Engineer: The target is bL21, a protein of the bacterial large ribosomal subunit. Its sequence is: MFAVIKTGGKQYSVTAGDTITVMALEGAAGDKITFDEVLFVGAEGSAKIGAPLVAGASVTGEIAEQARSPKTLSFKKRRRQNSKRKRGHRQDLTIVRITGIEAGA

The binder is a nanobody, which starts as: QLQLVESGGGLVQAGGSLRLSCTASGFASHMGWFRQGPGKEREFVASIRSTGGDTYYADSVKGRFTISRDNAKNTLYLQMNSLKSEDTAVYYCAANGKPGIVNYKLEEHYDYWGKGTRVTVSS

The two are predicted to dock like this:
Amino acid sequence: MFAVIKTGGKQYSVTAGDTITVMALEGAAGDKITFDEVLFVGAEGSAKIGAPLVAGASVTGEIAEQARSPKTLSFKKRRRQNSKRKRGHRQDLTIVRITGIEAGA
Amino acid sequence: QLQLVESGGGLVQAGGSLRLSCTASGFASHMGWFRQGPGKEREFVASIRSTGGDTYYADSVKGRFTISRDNAKNTLYLQMNSLKSEDTAVYYCAANGKPGIVNYKLEEHYDYWGKGTRVTVSS
């Protein structure tokens, strides 16, 4: 069974046991969460297509990690020779382990 | 607007049991209980999803409290056993109002709240 969820303006195709990286979510590692915006649920021999959402469907997950800090590179002596640098956009990301899919009624 | 009305609070001796109820005026996909003890911030107690029946509990109440709901009556329950003095608090029923991402422990992810019912555990 798999589902397509929408979160942070993006779509993710998931099954139980998957790990996905999404736009930052509130919470700490170990927190249980549910994604209620489910666009599609597929199972062997059947499908539920959202209009736009699949009624009663949800995807459960657990926060595995909060990715941090906008500086991902070591800044090896300020490689910024060019005056134009676009860092300052933080990449706050949440790593979520998918634990279950509820297909709805 | 969804209305939530708690009942069942009262005075109970340590080691005793109490059952809280919360009647909702309509459907909510996620419901839960939070509590606020004297001089403390409100904290998560338990939550339940309307479909699938998944339940989640704060570590401090696991094994002693049981959350359940009756969707036909739009009623949420909290069975509290083996009560301790630190369980003294105002207990609030909470429900989400719209689809999205719900972290069960975060009160800001719940849109509707009851007025609360007070539980006092005497030692």

Where is the site?

Analyst: It centers on the target strand from G30 to F35, flanked by acidic loop residues E26, D36 and E37. The binder's long loop pairs with this stretch backbone to backbone through G100, V102 and Y104. Numbering is sequential along each chain, not by an antibody scheme. Every structure and outcome here is computed rather than measured.

Engineer: Each step meets the incumbent, the best design so far. What comes of swapping the binder's I to L at position 101, Y to V at 104 and H to L at 109?

Analyst: Predicted affinity falls sharply, so the start remains the incumbent. There, I101 rests against target T7, L25 and F35, Y104 against K32 and T34, and H109 hydrogen-bonds to target E26. The variant has no reliable placement, and no single swap can be blamed.

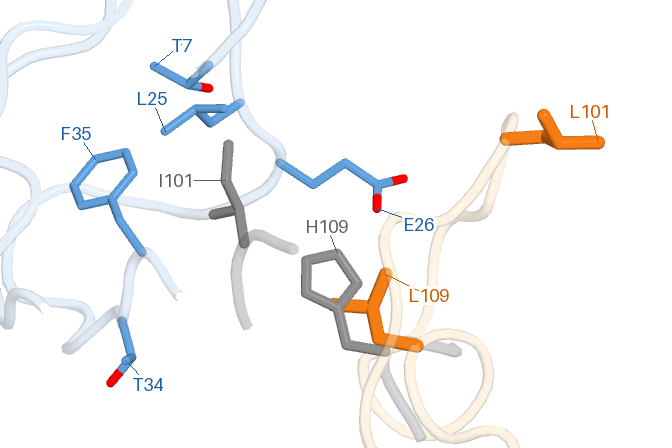
I to L at position 101 and H to L at 109 are overlaid on the starting pose, with old side chains gray, new ones orange and target residues, including L25, E26 and F35, blue. Only one of the repeated predictions is pictured each time, with dashes for its possible hydrogen bonds; the description keeps to bonds found in a majority of the models.

Engineer: And Y to W at position 104?

Analyst: It ranks higher and becomes the incumbent. Tryptophan keeps the hydrogen bonds to target K32 and T34, while its packing shifts from K32 and T34 to K32 and I33. Binder D54 gains a salt bridge and T55 a backbone hydrogen bond, both to target K32, so the larger ring may seat that neighboring loop better.

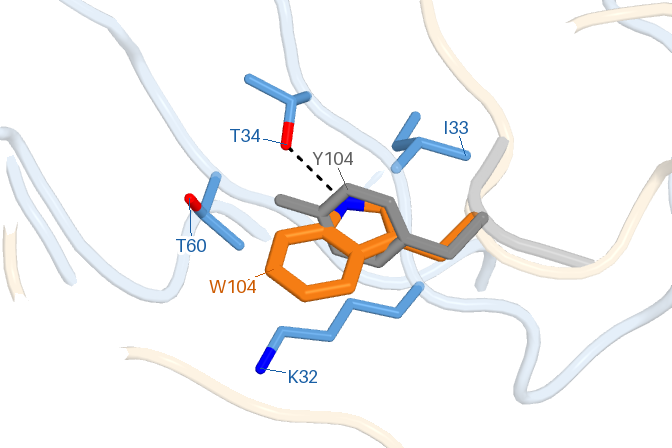
Y to W at position 104, beside target K32, I33 and T34.

Engineer: What about R to L at position 49, N to S at 103 and H to Y at 109?

Analyst: The calculation strongly disfavors them and finds no dependable pose. Binder R49's salt bridge with target E102 needs a charge that leucine lacks, and serine may be too short to link target E26 and D31 as N103 does.

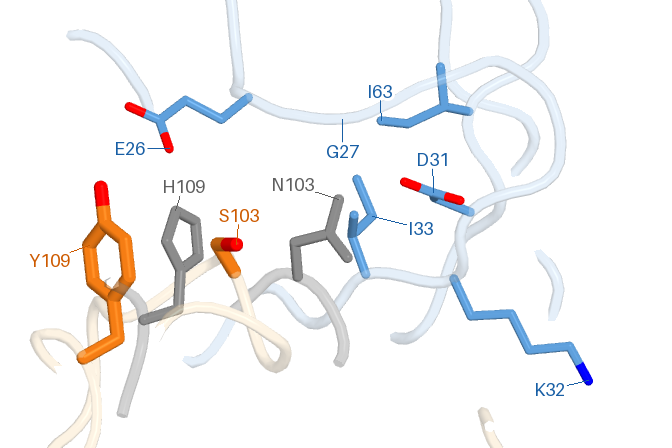
N to S at position 103 and H to Y at 109, near target E26 and D31.

Engineer: Next is Y to N at position 56, P to D at 99 and W to Y at 104.

Analyst: That is far less likely to bind, by the model, and its placement is uncertain. The incumbent's Y56 and W104 both lie against target K32, so shrinking them together may loosen the hold on that lysine.

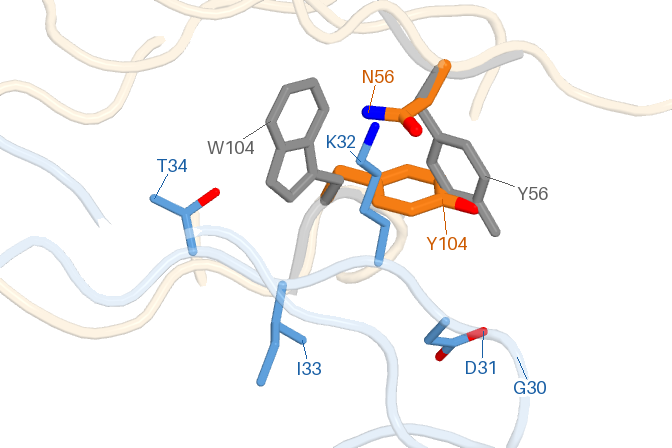
W to Y at position 104 and Y to N at 56, around target K32.

Engineer: How about T to S at position 51, V to T at 102 and W to Y at 104?

Analyst: It ranks far lower. T102 keeps the backbone pairing with target T34, but Y104 only leans on target K32, without tryptophan's hydrogen bonds. Binder D54 and T55 also release that lysine.

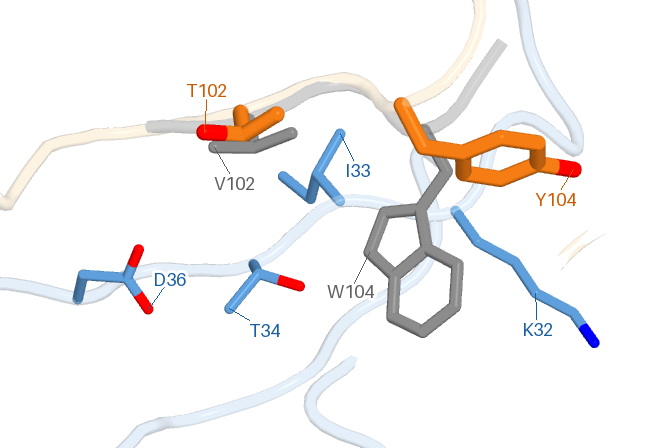
W to Y at position 104 and V to T at 102, along target K32 to T34.

Engineer: And R to L at position 49, T to S at 51 and W to Y at 104?

Analyst: These are predicted to diminish binding greatly. They remove the charge facing target E102 and the indole against target K32 and I33. No trustworthy pose shows what replaces those contacts.

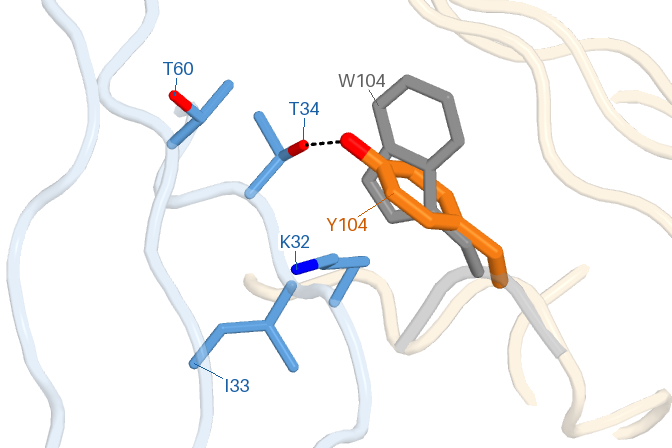
W to Y at position 104, with target K32, I33, T34 and T60.

Engineer: What of H to L at position 30, K to R at 98 and E to H at 108?

Analyst: Predicted affinity rises, and all three carry forward. H108 hydrogen-bonds to target E26, where glutamate made no lasting contact, and R98 grazes target D36. L30 gives up histidine's contacts with target T34. Removing a negative charge near an acidic loop plausibly helps, though that swap is not isolated.

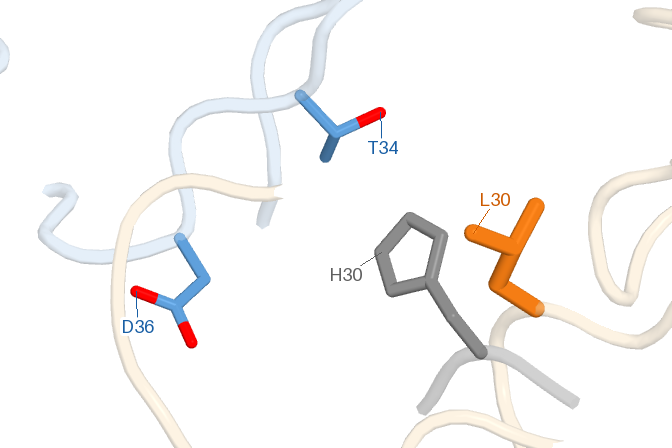
H to L at position 30, near target T34 and D36.

Engineer: Then V to D at position 102, N to H at 103 and H to K at 109?

Analyst: The variant ranks far lower, with no settled pose. In the incumbent, V102 pairs with target T34, N103 bonds to target E26 and D31, and H109 also bonds to E26. Aspartate may be unwelcome on this acidic surface, and histidine may not fit asparagine's niche.

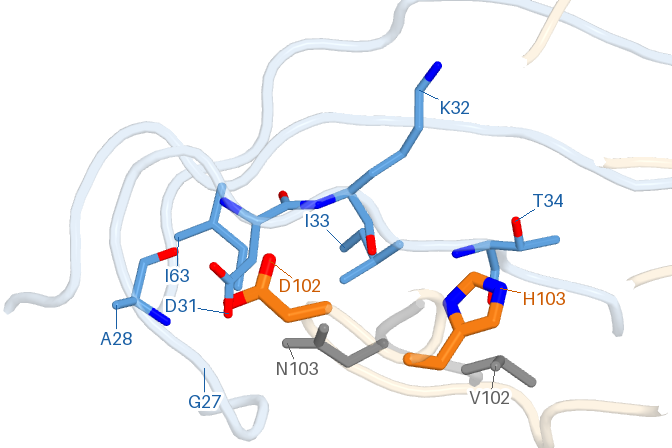
N to H at position 103 and V to D at 102, overlaid on the earlier pose by target D31 to T34.

Engineer: What about R to L at position 49, K to Y at 105 and L to H at 106?

Analyst: By the model, binding is much less likely, and the new contacts are unclear. The swaps remove the charges behind two salt bridges, R49 to target E102 and K105 to target D31, and replace the leucine lying against target E26.

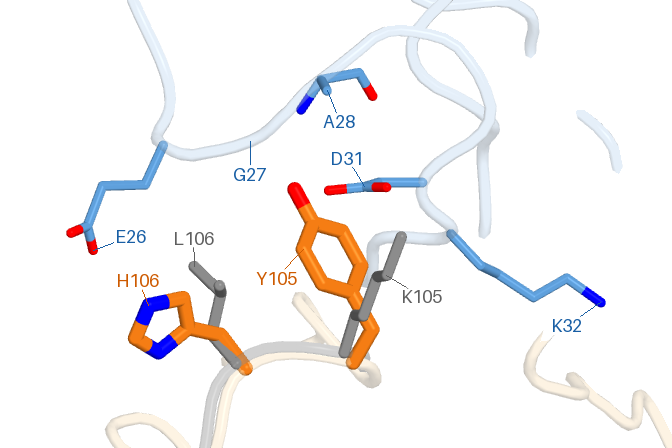
K to Y at position 105 and L to H at 106, overlaid on the earlier pose by target E26 and D31.

Engineer: And T to Q at position 55, N to P at 103 and W to G at 104?

Analyst: Predicted affinity drops steeply, and no convincing pose emerges. Proline lacks the amide side chain N103 offers target E26 and D31, while glycine has nothing to lay on target K32 and I33. Both could also distort the binder's loop.

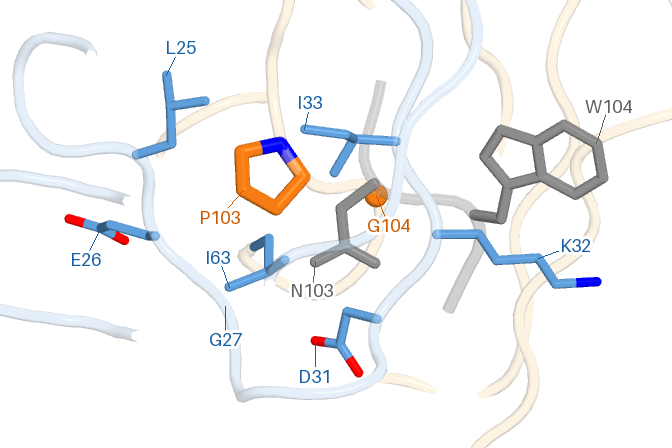
N to P at position 103 and W to G at 104, near target E26 and D31 to I33.

Engineer: Next is S to L at position 29, P to R at 99 and I to P at 101.

Analyst: The calculation favors this set, making it the incumbent. L29 now reaches target S58, and R99 lies against target E37 and L53, where proline only brushed D36. P101 keeps isoleucine's contacts with target L25 and F35. The wider footprint may explain the gain.

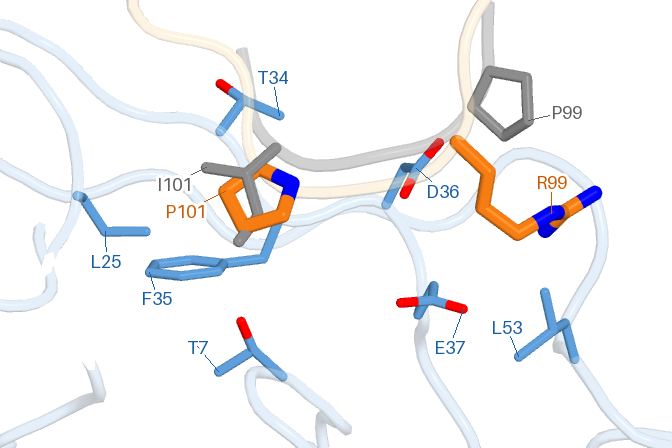
I to P at position 101 and P to R at 99, with target L25, F35, E37 and L53.

Engineer: How about P to V at position 101, W to Y at 104 and K to G at 105?

Analyst: That ranks far lower. V101 still covers target L25 and F35, adding I33, and Y104 keeps tryptophan's contacts. However, G105 loses the salt bridge to target D31, and binder Y56 its hydrogen bond to target G30. Lost charge and a floppier loop are possible causes.

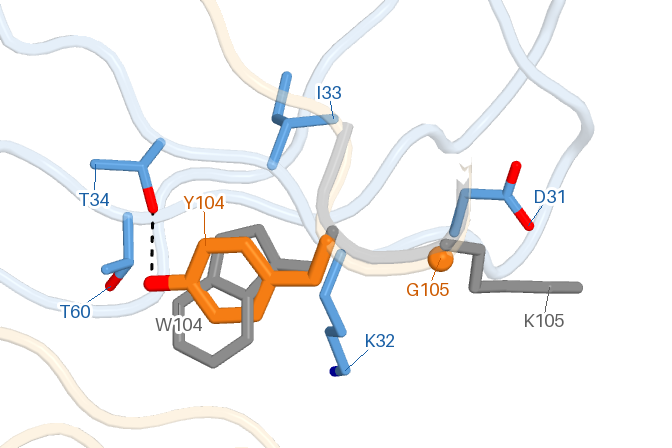
W to Y at position 104 and K to G at 105, along target D31 to T34.

Engineer: And L to H at position 29, K to N at 105 and L to A at 106?

Analyst: Predicted affinity falls. H29 leaves target S58, and N105 touches target D31 without a salt bridge. The short A106 hardly reaches target E26, which also loses its bond to binder H109.

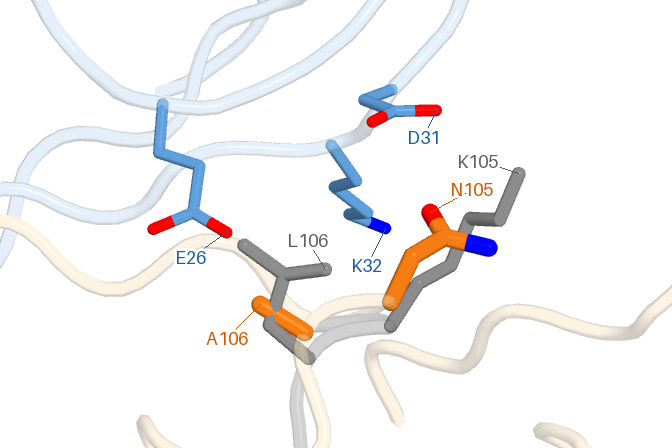
K to N at position 105 and L to A at 106, near target E26 and D31.

Engineer: What of T to S at position 51, V to T at 102 and W to L at 104?

Analyst: They are disfavored by the calculation. S51 stays marginal and T102 stays paired, but L104 loses tryptophan's contacts with target I33 and T34. Binder T55 and Y56 also lose their hydrogen bonds to target K32 and G30.

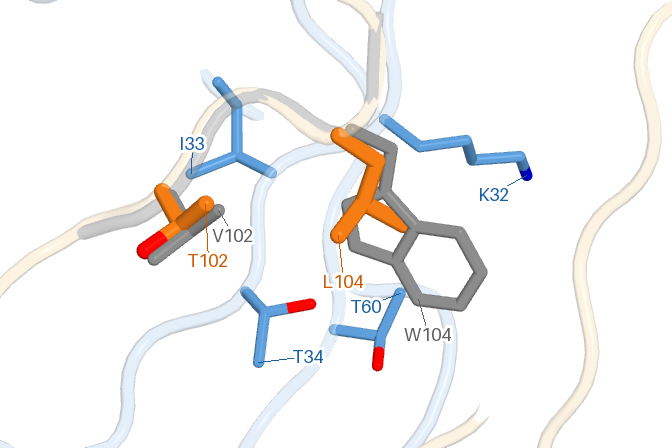
W to L at position 104 and V to T at 102, beside target K32 to T34.

Engineer: Then R to Y at position 49, T to Y at 55 and W to Q at 104?

Analyst: The model makes this far less likely to bind. Q104 retains only a hydrogen bond to target T34, and Y49 sits on T34 instead of reaching target T60 and E102. Y55 preserves the backbone bond to target K32.

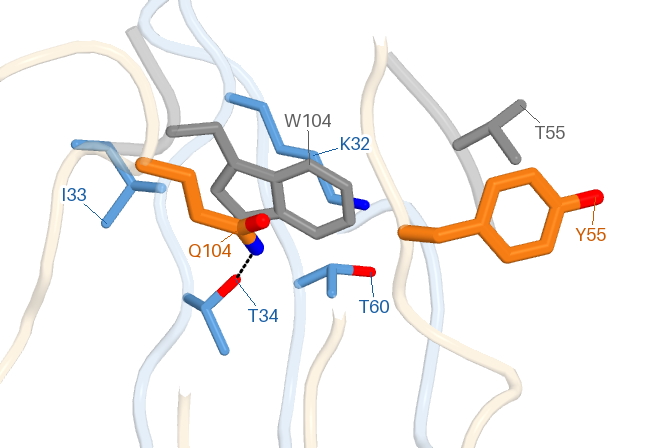
W to Q at position 104 and T to Y at 55, near target K32 and T34.

Engineer: What about T to Y at position 51, R to M at 98 and W to Y at 104?

Analyst: It ranks lower. Y51 gains packing on target G56, E102, G104 and A105, and M98 still grazes target D36. But binder Y104 loses target I33 and T34, and binder T55 and Y56 lose their hydrogen bonds. Extra contact at the rim apparently cannot repay losses at the center.

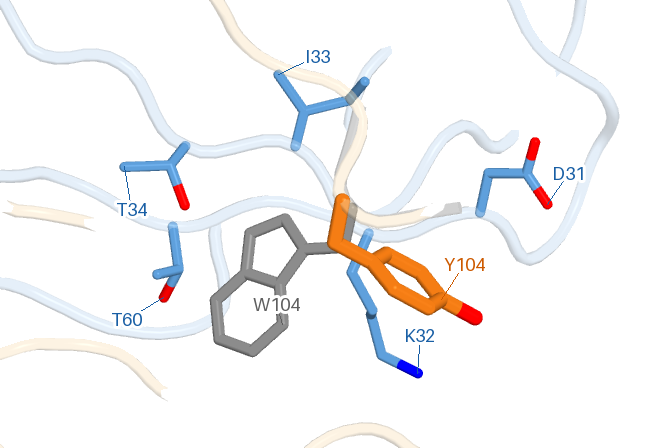
W to Y at position 104, with target D31 to T34.

Engineer: And R to Y at position 49 alone?

Analyst: That swap is predicted to diminish binding greatly. Tyrosine trades target T60 and E102 for T34 and the K32 backbone. Binder T55 and Y56 lose their hydrogen bonds, and R99 leaves target L53, suggesting that the ring disturbs the surrounding fit.

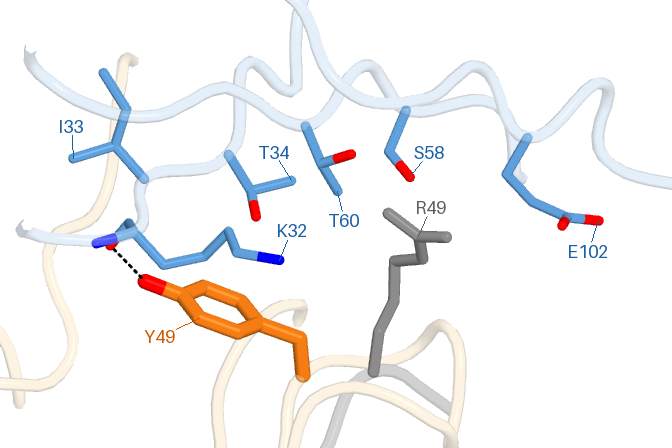
R to Y at position 49, among target K32, T34, T60 and E102.

Engineer: How about W to D at position 104?

Analyst: Predicted affinity falls. Aspartate keeps the hydrogen bonds to target K32 and T34 but not the packing on I33 and T34, and binder T55 and Y56 again lose their bonds. The ring's broad surface seems to matter beyond hydrogen bonding.

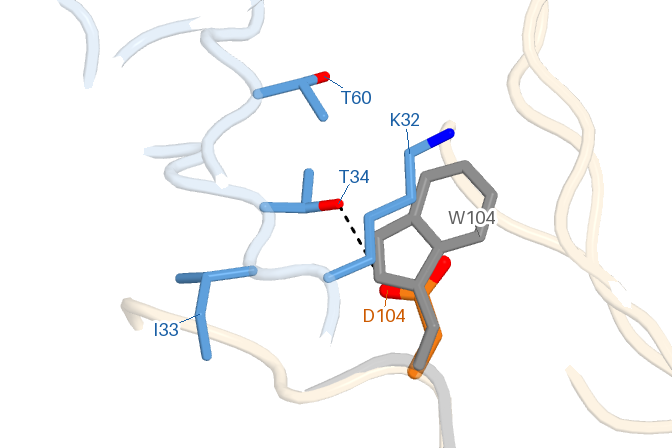
W to D at position 104, beside target K32, I33 and T34.

Engineer: And R to L at position 49, T to S at 51 and V to T at 102?

Analyst: It ranks about the same, so the incumbent stays. L49 only skims target T60 and E102, which arginine engaged, while S51 settles against E102 and T102 keeps its pairing with target T34. Arginine thus looks dispensable here, and earlier losses involving these swaps may owe more to their companions.

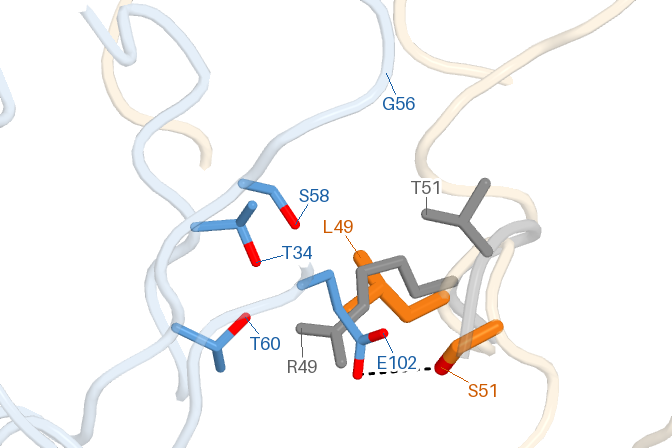
R to L at position 49 and T to S at 51, near target T60 and E102.

Engineer: Which design is best overall?

Analyst: The one combining Y to W at position 104, H to L at 30, K to R at 98, E to H at 108, S to L at 29, P to R at 99 and I to P at 101. It ranks far above the start, with a confidently predicted interface. Its sequence is: QLQLVESGGGLVQAGGSLRLSCTASGFALLMGWFRQGPGKEREFVASIRSTGGDTYYADSVKGRFTISRDNAKNTLYLQMNSLKSEDTAVYYCAANGRRGPVNWKLEHHYDYWGKGTRVTVSS

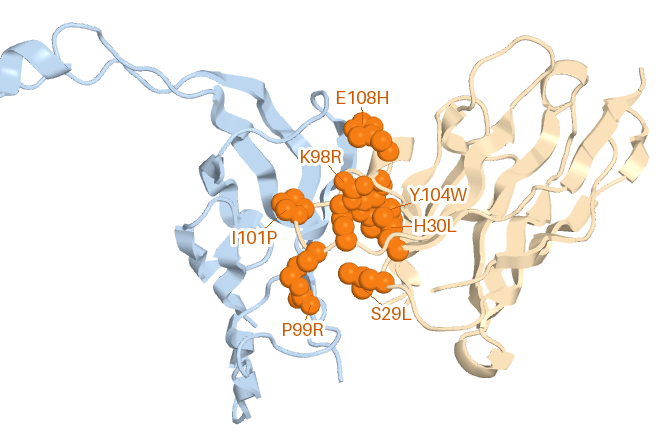
The final complex, with the target pale blue, the binder pale orange and side chains that differ from the start as orange spheres.

Engineer: So what does this target want from a binder?

Analyst: The predictions favor a loop that pairs its backbone with target K32 and T34 through binder positions 104 and 102. Tryptophan at 104 is the best-supported choice, covering the strand while binder D54, T55 and Y56 gather around target K32. A nonpolar residue at 101 suits target L25 and F35.

They also favor hydrogen-bonding or positive side chains facing the target's acids: N103 and K105 at target D31, H108 and H109 at target E26, and R99 at target E37. Leucines at 29 and 106 add packing. These preferences come from grouped swaps, so each is less certain.

The calculations argue against shrinking 104, putting tyrosine at 49 and, more tentatively, replacing N103 or K105. Leucine at 49, serine at 51 and threonine at 102 appear tolerated together.